# A nanobody interface on an Acidobacteriota protein tyrosine phosphatase

The surface this nanobody covers on the protein tyrosine phosphatase of an Acidobacteriota bacterium is rich in charged residues and consists mostly of loops. It runs from the N-terminal segment, across short stretches of strand and their neighboring loops, to arginines near the C-terminus.

Target sequence: MEDPAREHILFVCTANVDRSRTAEDLYRDDPRFEVRSAGTAPFAKNPLTRELLQWADRVFVMCEKEDRHHTLIKLRFPDTDRPVVDLDVEDRWPRGDPELVRRVLRSLRPYLGAPRQKGDRRH

Starting nanobody: QVQLVESGGGLVQAGGSLRLSCAASGFSISIYLMYWYRQAPGKEREWVAAINYNGDRTEYADSVKGRFTISRDNAKNTVYLQMNSLKPEDTAVYYCYVNYDDEYWGQGTQVTVSA

The two are predicted to dock like this:
Amino acid sequence: MEDPAREHILFVCTANVDRSRTAEDLYRDDPRFEVRSAGTAPFAKNPLTRELLQWADRVFVMCEKEDRHHTLIKLRFPDTDRPVVDLDVEDRWPRGDPELVRRVLRSLRPYLGAPRQKGDRRH
Amino acid sequence: QVQLVESGGGLVQAGGSLRLSCAASGFSISIYLMYWYRQAPGKEREWVAAINYNGDRTEYADSVKGRFTISRDNAKNTVYLQMNSLKPEDTAVYYCYVNYDDEYWGQGTQVTVSA
Repeated sequence: MEDPAREHILFVCTANVDRSRTAEDLYRDDPRFEVRSAGTAPFAKNPLTRELLQWADRVFVMCEKEDRHHTLIKLRFPDTDRPVVDLDVEDRWPRGDPELVRRVLRSLRPYLGAPRQKGDRRH
Repeated sequence: QVQLVESGGGLVQAGGSLRLSCAASGFSISIYLMYWYRQAPGKEREWVAAINYNGDRTEYADSVKGRFTISRDNAKNTVYLQMNSLKPEDTAVYYCYVNYDDEYWGQGTQVTVSA
């Protein structure tokens, strides 16, 4: 029995240390998605590339208002038309902080639902 | 409310072709991965094909690769499945599926392929 194609999800923040890594951690084992994360800064732990954007089916940026994440994507990759959703999660907490987890999950729930474990099925 | 409605099924002889449509309402498909599944009598529902938001990534189950083509028209909010070189083993109810804010299934359209 062949598994269905997984949706490719890319999470983007500035440095790719805290916010986008937390989002990736939360959904890493979800069988619905293949997840990656990147940062808009050239010094990011995993810098955003055209290849990553082309791999993604949907892109979630952490904060356009303060960090201009979507604007920076369009400036660097103006010919890219990947769907981009702004989560409006500010850069205030370290990776895995309970407050960051709660905010990331709240913002993602209307788009991805709650994280599921490998092997989980729709109830 | 979100609704998916499949159409285009019917009876066709082996070697023939059919084109299925899935019309979506209550949301825009324009940014979502869309899927076709099928269920033959007495069998589990199985994945057939998937297409991303603009169609630049398509994937197929091995059993249909090279014969079926998934496509979409976001302006019409519709997904298609072109089925060529049909075999009796393709006989099934075909379902459109999306994981939008929840999982949604269409009612299905029957495809019957006679020898």

All structures and outcomes here are computed predictions, and real binding may differ. Residues are numbered sequentially along each chain, without an antibody numbering scheme. Each design makes one substitution in the nanobody and is compared with the parent sequence, meaning the best one up to that point.

## The CDR3 edge and the polar face of CDR2

The first design makes Y100D in CDR3, where the tyrosine only grazes the target's P110 and Y111. The substitution is predicted to be strongly deleterious. The model can no longer place the nanobody reliably, and the loss of such light contacts does not explain why.

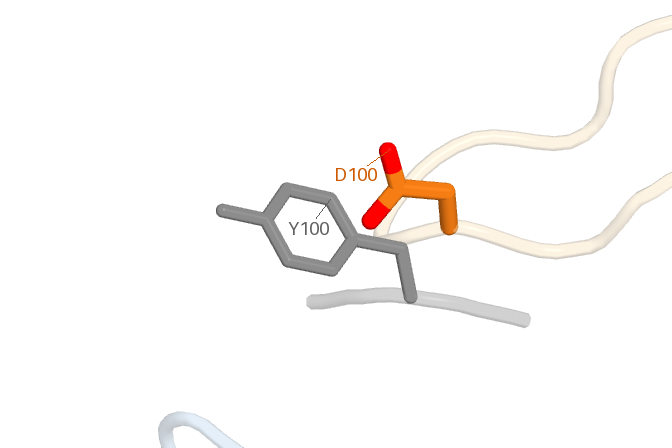
Y100D, with the old side chain in gray and the new one in orange; target residues, blue in the close-ups, are too distant to be drawn here. In every panel, a dashed line is a polar contact in that particular model; the text counts only contacts that most of the models share.

In CDR2, D56W replaces an aspartate that forms a salt bridge with the target's R82. This is predicted to be highly damaging. No dependable binding mode emerges, probably because tryptophan removes the complementary charge and adds a bulky ring in its place.

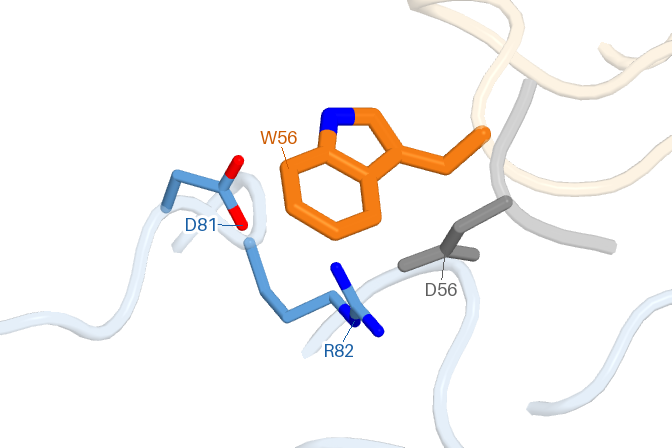
D56W beside target residues D81 and R82.

R57S changes the next CDR2 residue, an arginine that hydrogen-bonds to the backbone of the target's R6, packs against its H8 and pairs with its D57. The predicted effect is severely deleterious. The complex becomes uncertain, plausibly because serine is too short to span these partners and has no charge to offer.

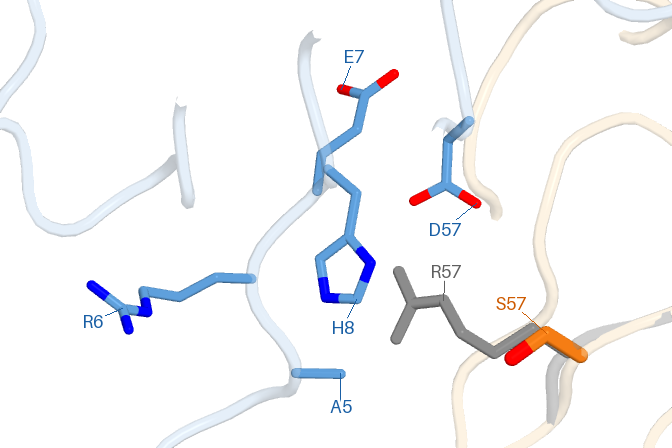
R57S laid onto the earlier design's pose, with target residues R6, H8 and D57.

R57Q puts glutamine in place of the same arginine, the link to the target's R6, H8 and D57. It too is predicted to be very damaging, and leaves no trustworthy pose. Glutamine keeps some length and can donate hydrogen bonds, so the result suggests that the charge or full reach of arginine matters.

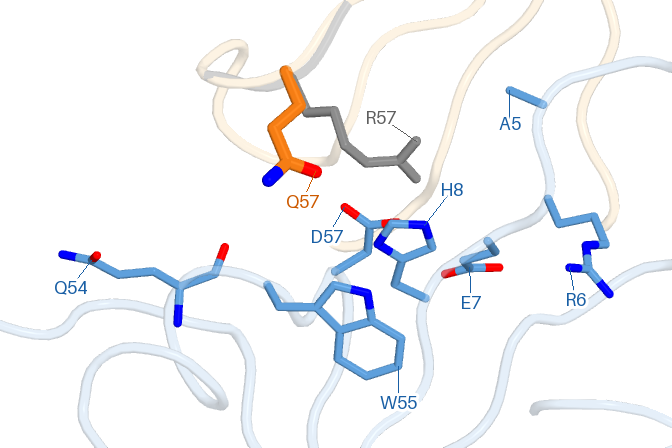
R57Q laid onto the earlier design's pose, near target residues R6, H8 and D57.

The nanobody's N52, also in CDR2, hydrogen-bonds to the target's D57 and rests against it. N52Y is predicted to be strongly deleterious. The model finds no convincing arrangement of the two chains, perhaps because an aromatic ring cannot fit where the small amide meets the carboxylate.

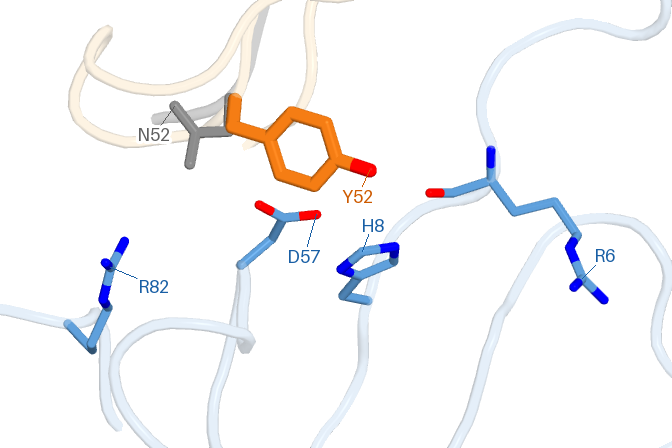
N52Y laid onto the earlier design's pose, among target residues R6, H8, D57 and R82.

N52Q lengthens that partner of the target's D57 by one methylene while keeping the amide. The substitution is predicted to be highly damaging, again without a reliable pose. Since both larger residues fare badly, the site appears to need the short reach of asparagine.

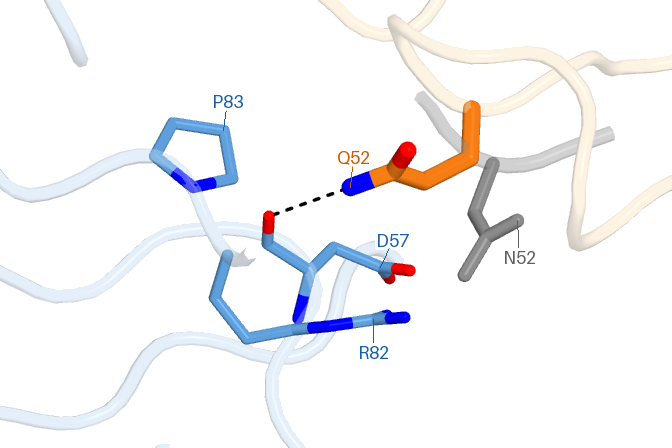
N52Q with target residues D57, R82 and P83.

## Around the target's Y111, P83 and D57

Y100K returns to the CDR3 tyrosine that brushes the target's P110 and Y111. This design is predicted to be strongly beneficial and becomes the parent sequence. The backbone of K100 hydrogen-bonds to that of the target's G113. Elsewhere, the nanobody's I31 gains packing on target Y111, and its N99 packs and hydrogen-bonds with target R32. Two contacts disappear: the bond from nanobody Y53 to the backbone of target R82, and the salt bridge from nanobody E103 to target R122. Lysine makes no salt bridge itself, so the gain may come from a better seating of the loop, which aspartate apparently does not support.

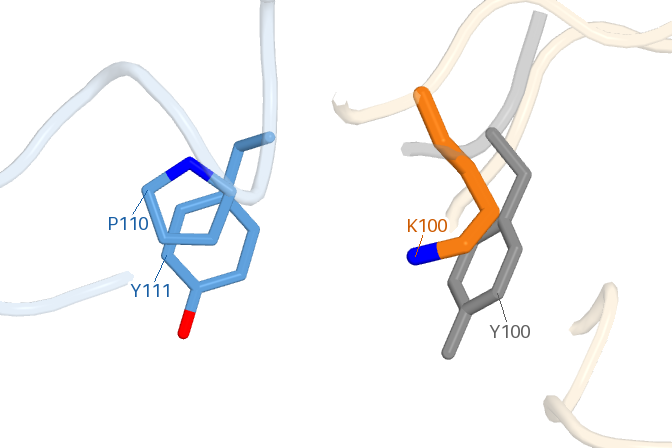
Y100K next to target residues P110 and Y111.

In CDR1, I31T alters an isoleucine that now packs against the target's R58, P83 and Y111. The prediction is that this is very damaging. Of these three, threonine retains only P83. The nanobody's D101 also loses a backbone hydrogen bond to target P110, although its Y53 picks up target D57. A smaller, more polar side chain probably cannot bridge this patch.

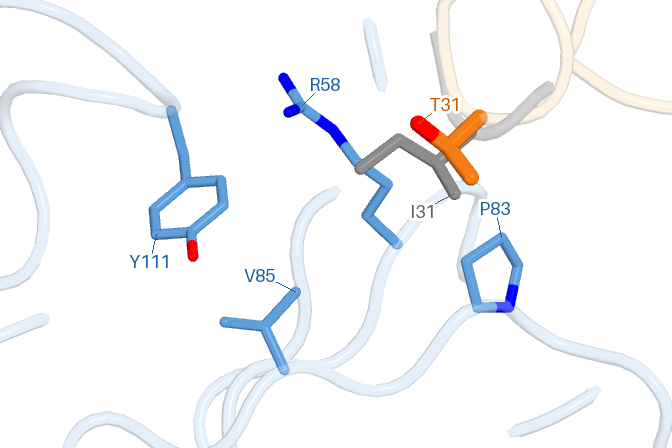
I31T among target residues R58, P83, V85 and Y111.

R57N places asparagine at the CDR2 position where arginine engages the target's R6 backbone, H8 and D57. It is predicted to be severely deleterious, with the nanobody's placement left unresolved. Serine, glutamine and asparagine are all shorter than arginine and uncharged, which points to a need for a long cationic side chain.

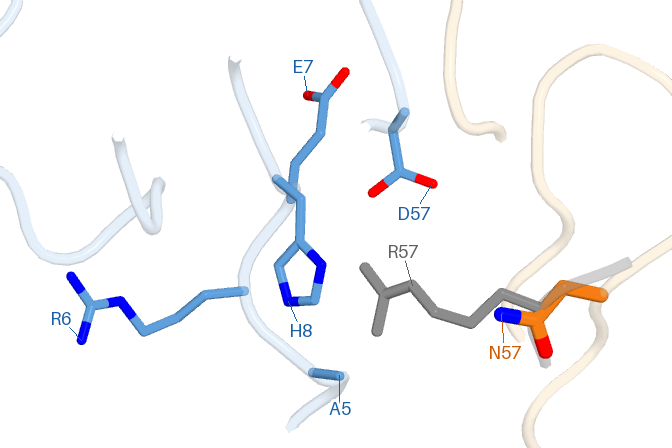
R57N near target residues R6, H8 and D57.

Y53F removes the hydroxyl from a CDR2 tyrosine that hydrogen-bonds to the target's D81 and R82 and packs along D81, R82 and P83. The substitution is predicted to be advantageous and joins Y100K in the parent sequence. Phenylalanine keeps all the packing without the hydrogen bonds, while the nanobody's D56 comes close to the like-charged target D81. The ring thus seems to be the useful part. The hydroxyl's bonds may not repay the cost of shedding water, though the contacts alone do not explain the gain.

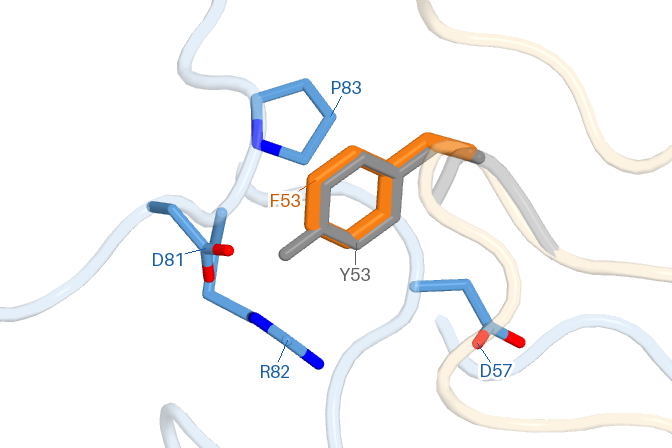
Y53F against target residues D81, R82 and P83.

I31L swaps the CDR1 isoleucine that touches the target's R58, P83 and Y111 for its isomer. A strongly deleterious effect is predicted. Leucine holds only P83 of the three, and a new contact between framework E44 and the target's M1 does not compensate. With size and hydrophobicity nearly unchanged, the likely cause is shape: leucine branches one carbon farther from the backbone.

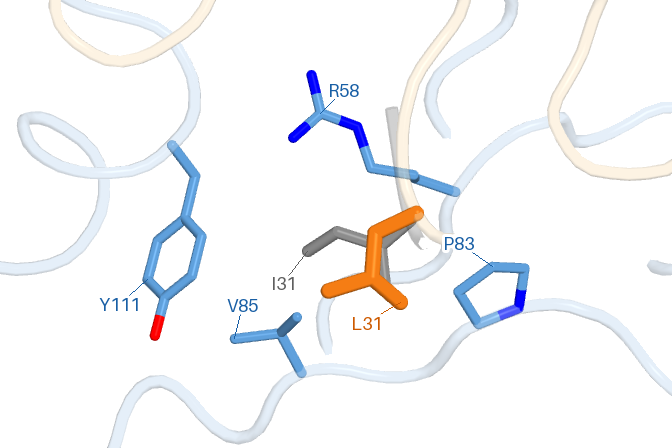
I31L with target residues R58, P83, V85 and Y111.

## CDR3 and CDR1 along the terminal segments, R32 and R58

Y97F, at the base of CDR3, changes a residue with no persistent target contact. It is predicted to be neutral, and the parent sequence keeps tyrosine. Phenylalanine likewise makes no steady contact, so the hydroxyl seems to matter little. The hydrogen bond from nanobody N99 to target R32 drops out without an evident penalty.

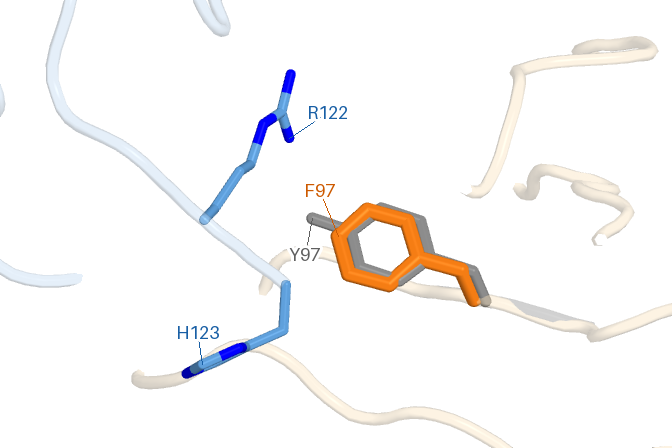
Y97F near target residues R122 and H123.

Y35L replaces a CDR1 tyrosine that packs on the target's P4 and hydrogen-bonds to the backbone of its A5. The substitution is predicted to be tolerated, but brings no advantage and is not carried forward. Leucine only skims P4 and A5, which suggests that the tyrosine's contacts contribute little or are easily compensated.

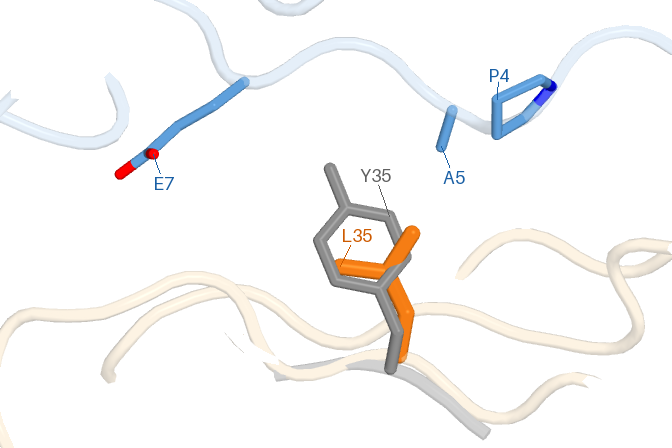
Y35L beside target residues P4, A5 and E7.

In CDR3, N99L replaces the asparagine that packs against the target's R32 and hydrogen-bonds to it. This design is predicted to be highly damaging. Leucine packs on the target's R32 and F33 but has no polar group in its side chain. Because Y97F loses the same hydrogen bond harmlessly, that loss is unlikely to be the whole reason; a bulkier, nonpolar group may sit poorly against the arginine.

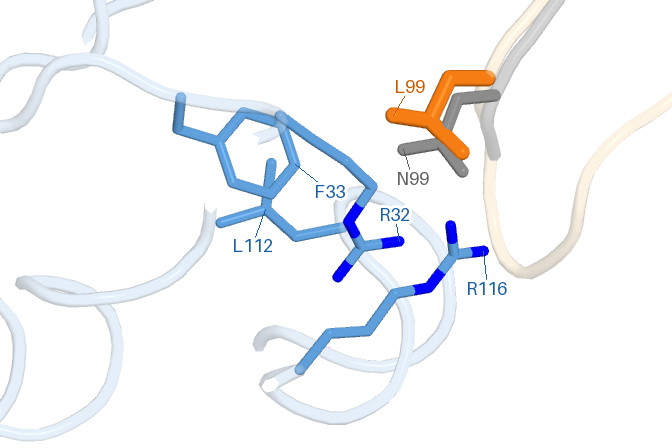
N99L among target residues R32, F33, L112 and R116.

I31M introduces a flexible, unbranched chain where the CDR1 isoleucine meets the target's R58, P83 and Y111. It is predicted to be deleterious, though less so than threonine or leucine. Methionine keeps all three contacts and adds the target's V85. Preserving the packing may limit the harm, while a chain that is costlier to hold still may fit less well than isoleucine.

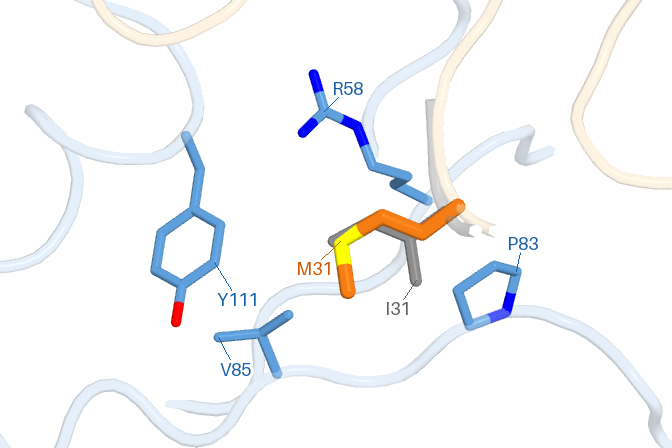
I31M within reach of target residues R58, P83, V85 and Y111.

Y32V shrinks the adjacent CDR1 tyrosine, which lies against the target's R58. The predicted result is severely damaging. Valine makes only glancing contact with the target's E7 and R58, and the nanobody's I31 loses its packing on target R58, P83 and Y111. The aromatic ring probably both covers the arginine and holds this part of CDR1 in position.

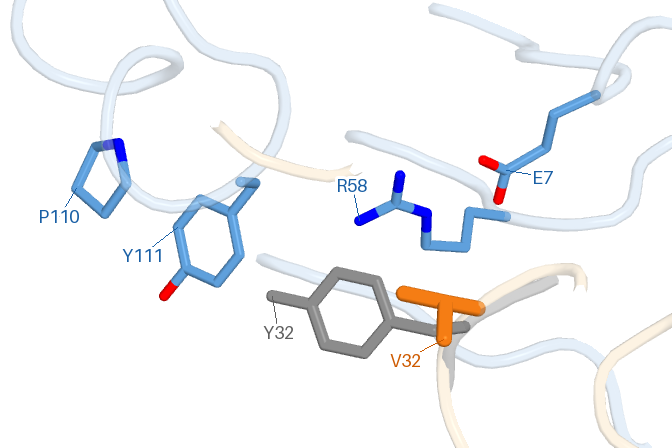
Y32V with target residues E7, R58, P110 and Y111.

## CDR1 over the target's E7

L33S puts a small polar residue where the nanobody's leucine packs on the target's E7. The substitution is predicted to be deleterious. Serine still touches E7 and adds a hydrogen bond to it, but nanobody I31 loses target R58, and nanobody Y35 loses its bond to the backbone of target A5. One new polar contact apparently cannot replace the bulk that supports the surrounding loop.

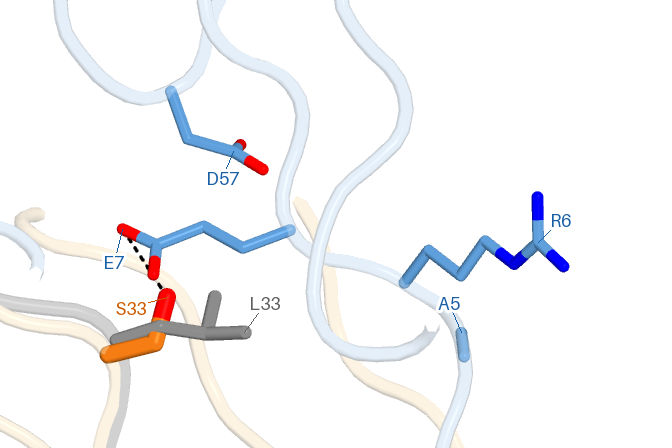
L33S near target residues A5, E7 and D57.

L33I moves the branch point of that same leucine over the target's E7. This is predicted to be strongly damaging. Isoleucine packs on target E7 and D57, and the nanobody's E59 and K100 gain hydrogen bonds to the backbones of target A5 and P110, respectively. However, the I31 and Y35 contacts lost with serine are lost again, along with the bond from nanobody N52 to target D57. Branching close to the backbone may displace these neighbors.

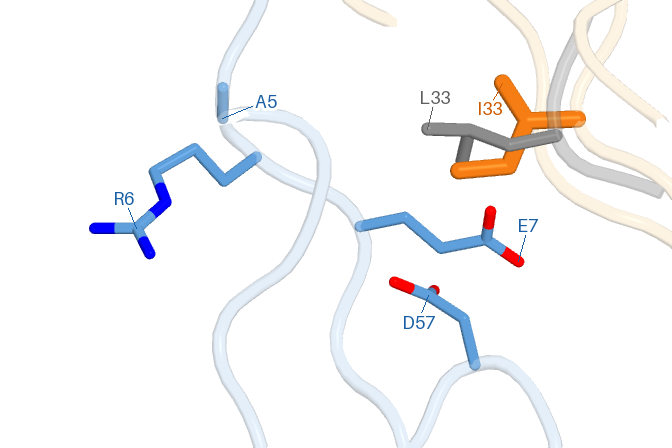
L33I beside target residues A5, E7 and D57.

L33F gives the CDR1 position that packs on the target's E7 an aromatic ring. It is predicted to be beneficial and is carried forward. Phenylalanine spans the target's A5, E7 and D57, and the nanobody's N99 gains a hydrogen bond to the backbone of target L112. The flat ring seems to fill the space while sparing the neighboring contacts that serine and isoleucine disturb.

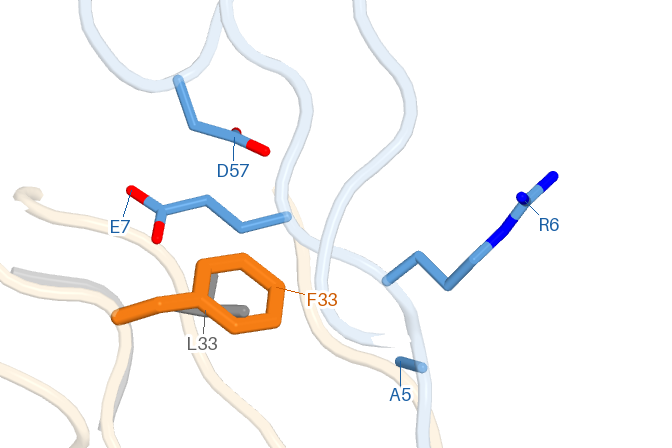
L33F against target residues A5, E7 and D57.

## The resulting complex

The best design overall combines Y100K, Y53F and L33F. It is predicted to be a large improvement on the starting nanobody, and its interface is modelled with confidence.

Final nanobody: QVQLVESGGGLVQAGGSLRLSCAASGFSISIYFMYWYRQAPGKEREWVAAINFNGDRTEYADSVKGRFTISRDNAKNTVYLQMNSLKPEDTAVYYCYVNKDDEYWGQGTQVTVSA

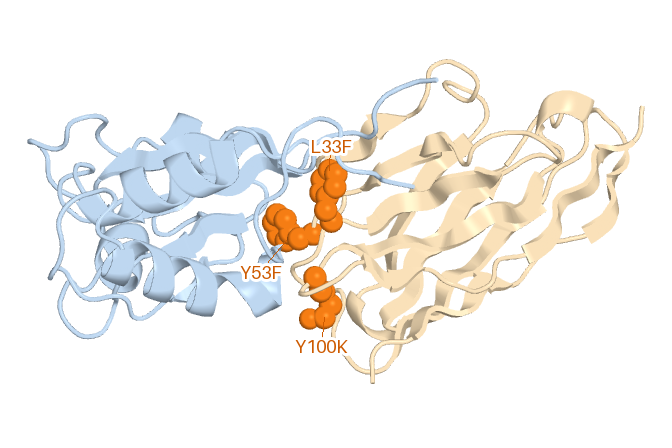
The whole final complex, with the target in pale blue, the nanobody in pale orange and the side chains that differ from the start as orange spheres.

## What this target wants from a binder

In CDR2, the predictions favor precise polar pairing. The target's D57 is best met by a short amide at nanobody position 52 and an arginine at 57, and its R82 by an aspartate at 56. Every substitution tried at these three positions leaves the pose uncertain. At nanobody position 53, a plain aromatic ring is preferred along target D81, R82 and P83.

In CDR1, they favor shape fit: isoleucine at 31 against target R58, P83 and Y111, tyrosine at 32 against target R58, and phenylalanine at 33 across target A5, E7 and D57. In CDR3, they favor asparagine at 99 beside target R32 and lysine at 100, where the contact runs through the backbone. Nanobody positions 35 and 97 each accept the one alternative tried. The contacts of framework W47 with the target's N-terminal segment, and of CDR3 E103 with target R116 and R122, are present in the final model but untested.

The predictions argue against enlarging the nanobody's N52, removing the charge at 56 or 57, shrinking the side chains at 31 to 33, and placing aspartate at 100 or leucine at 99. They also disfavor treating leucine and isoleucine as interchangeable, or valuing an added contact without checking what the neighboring residues lose.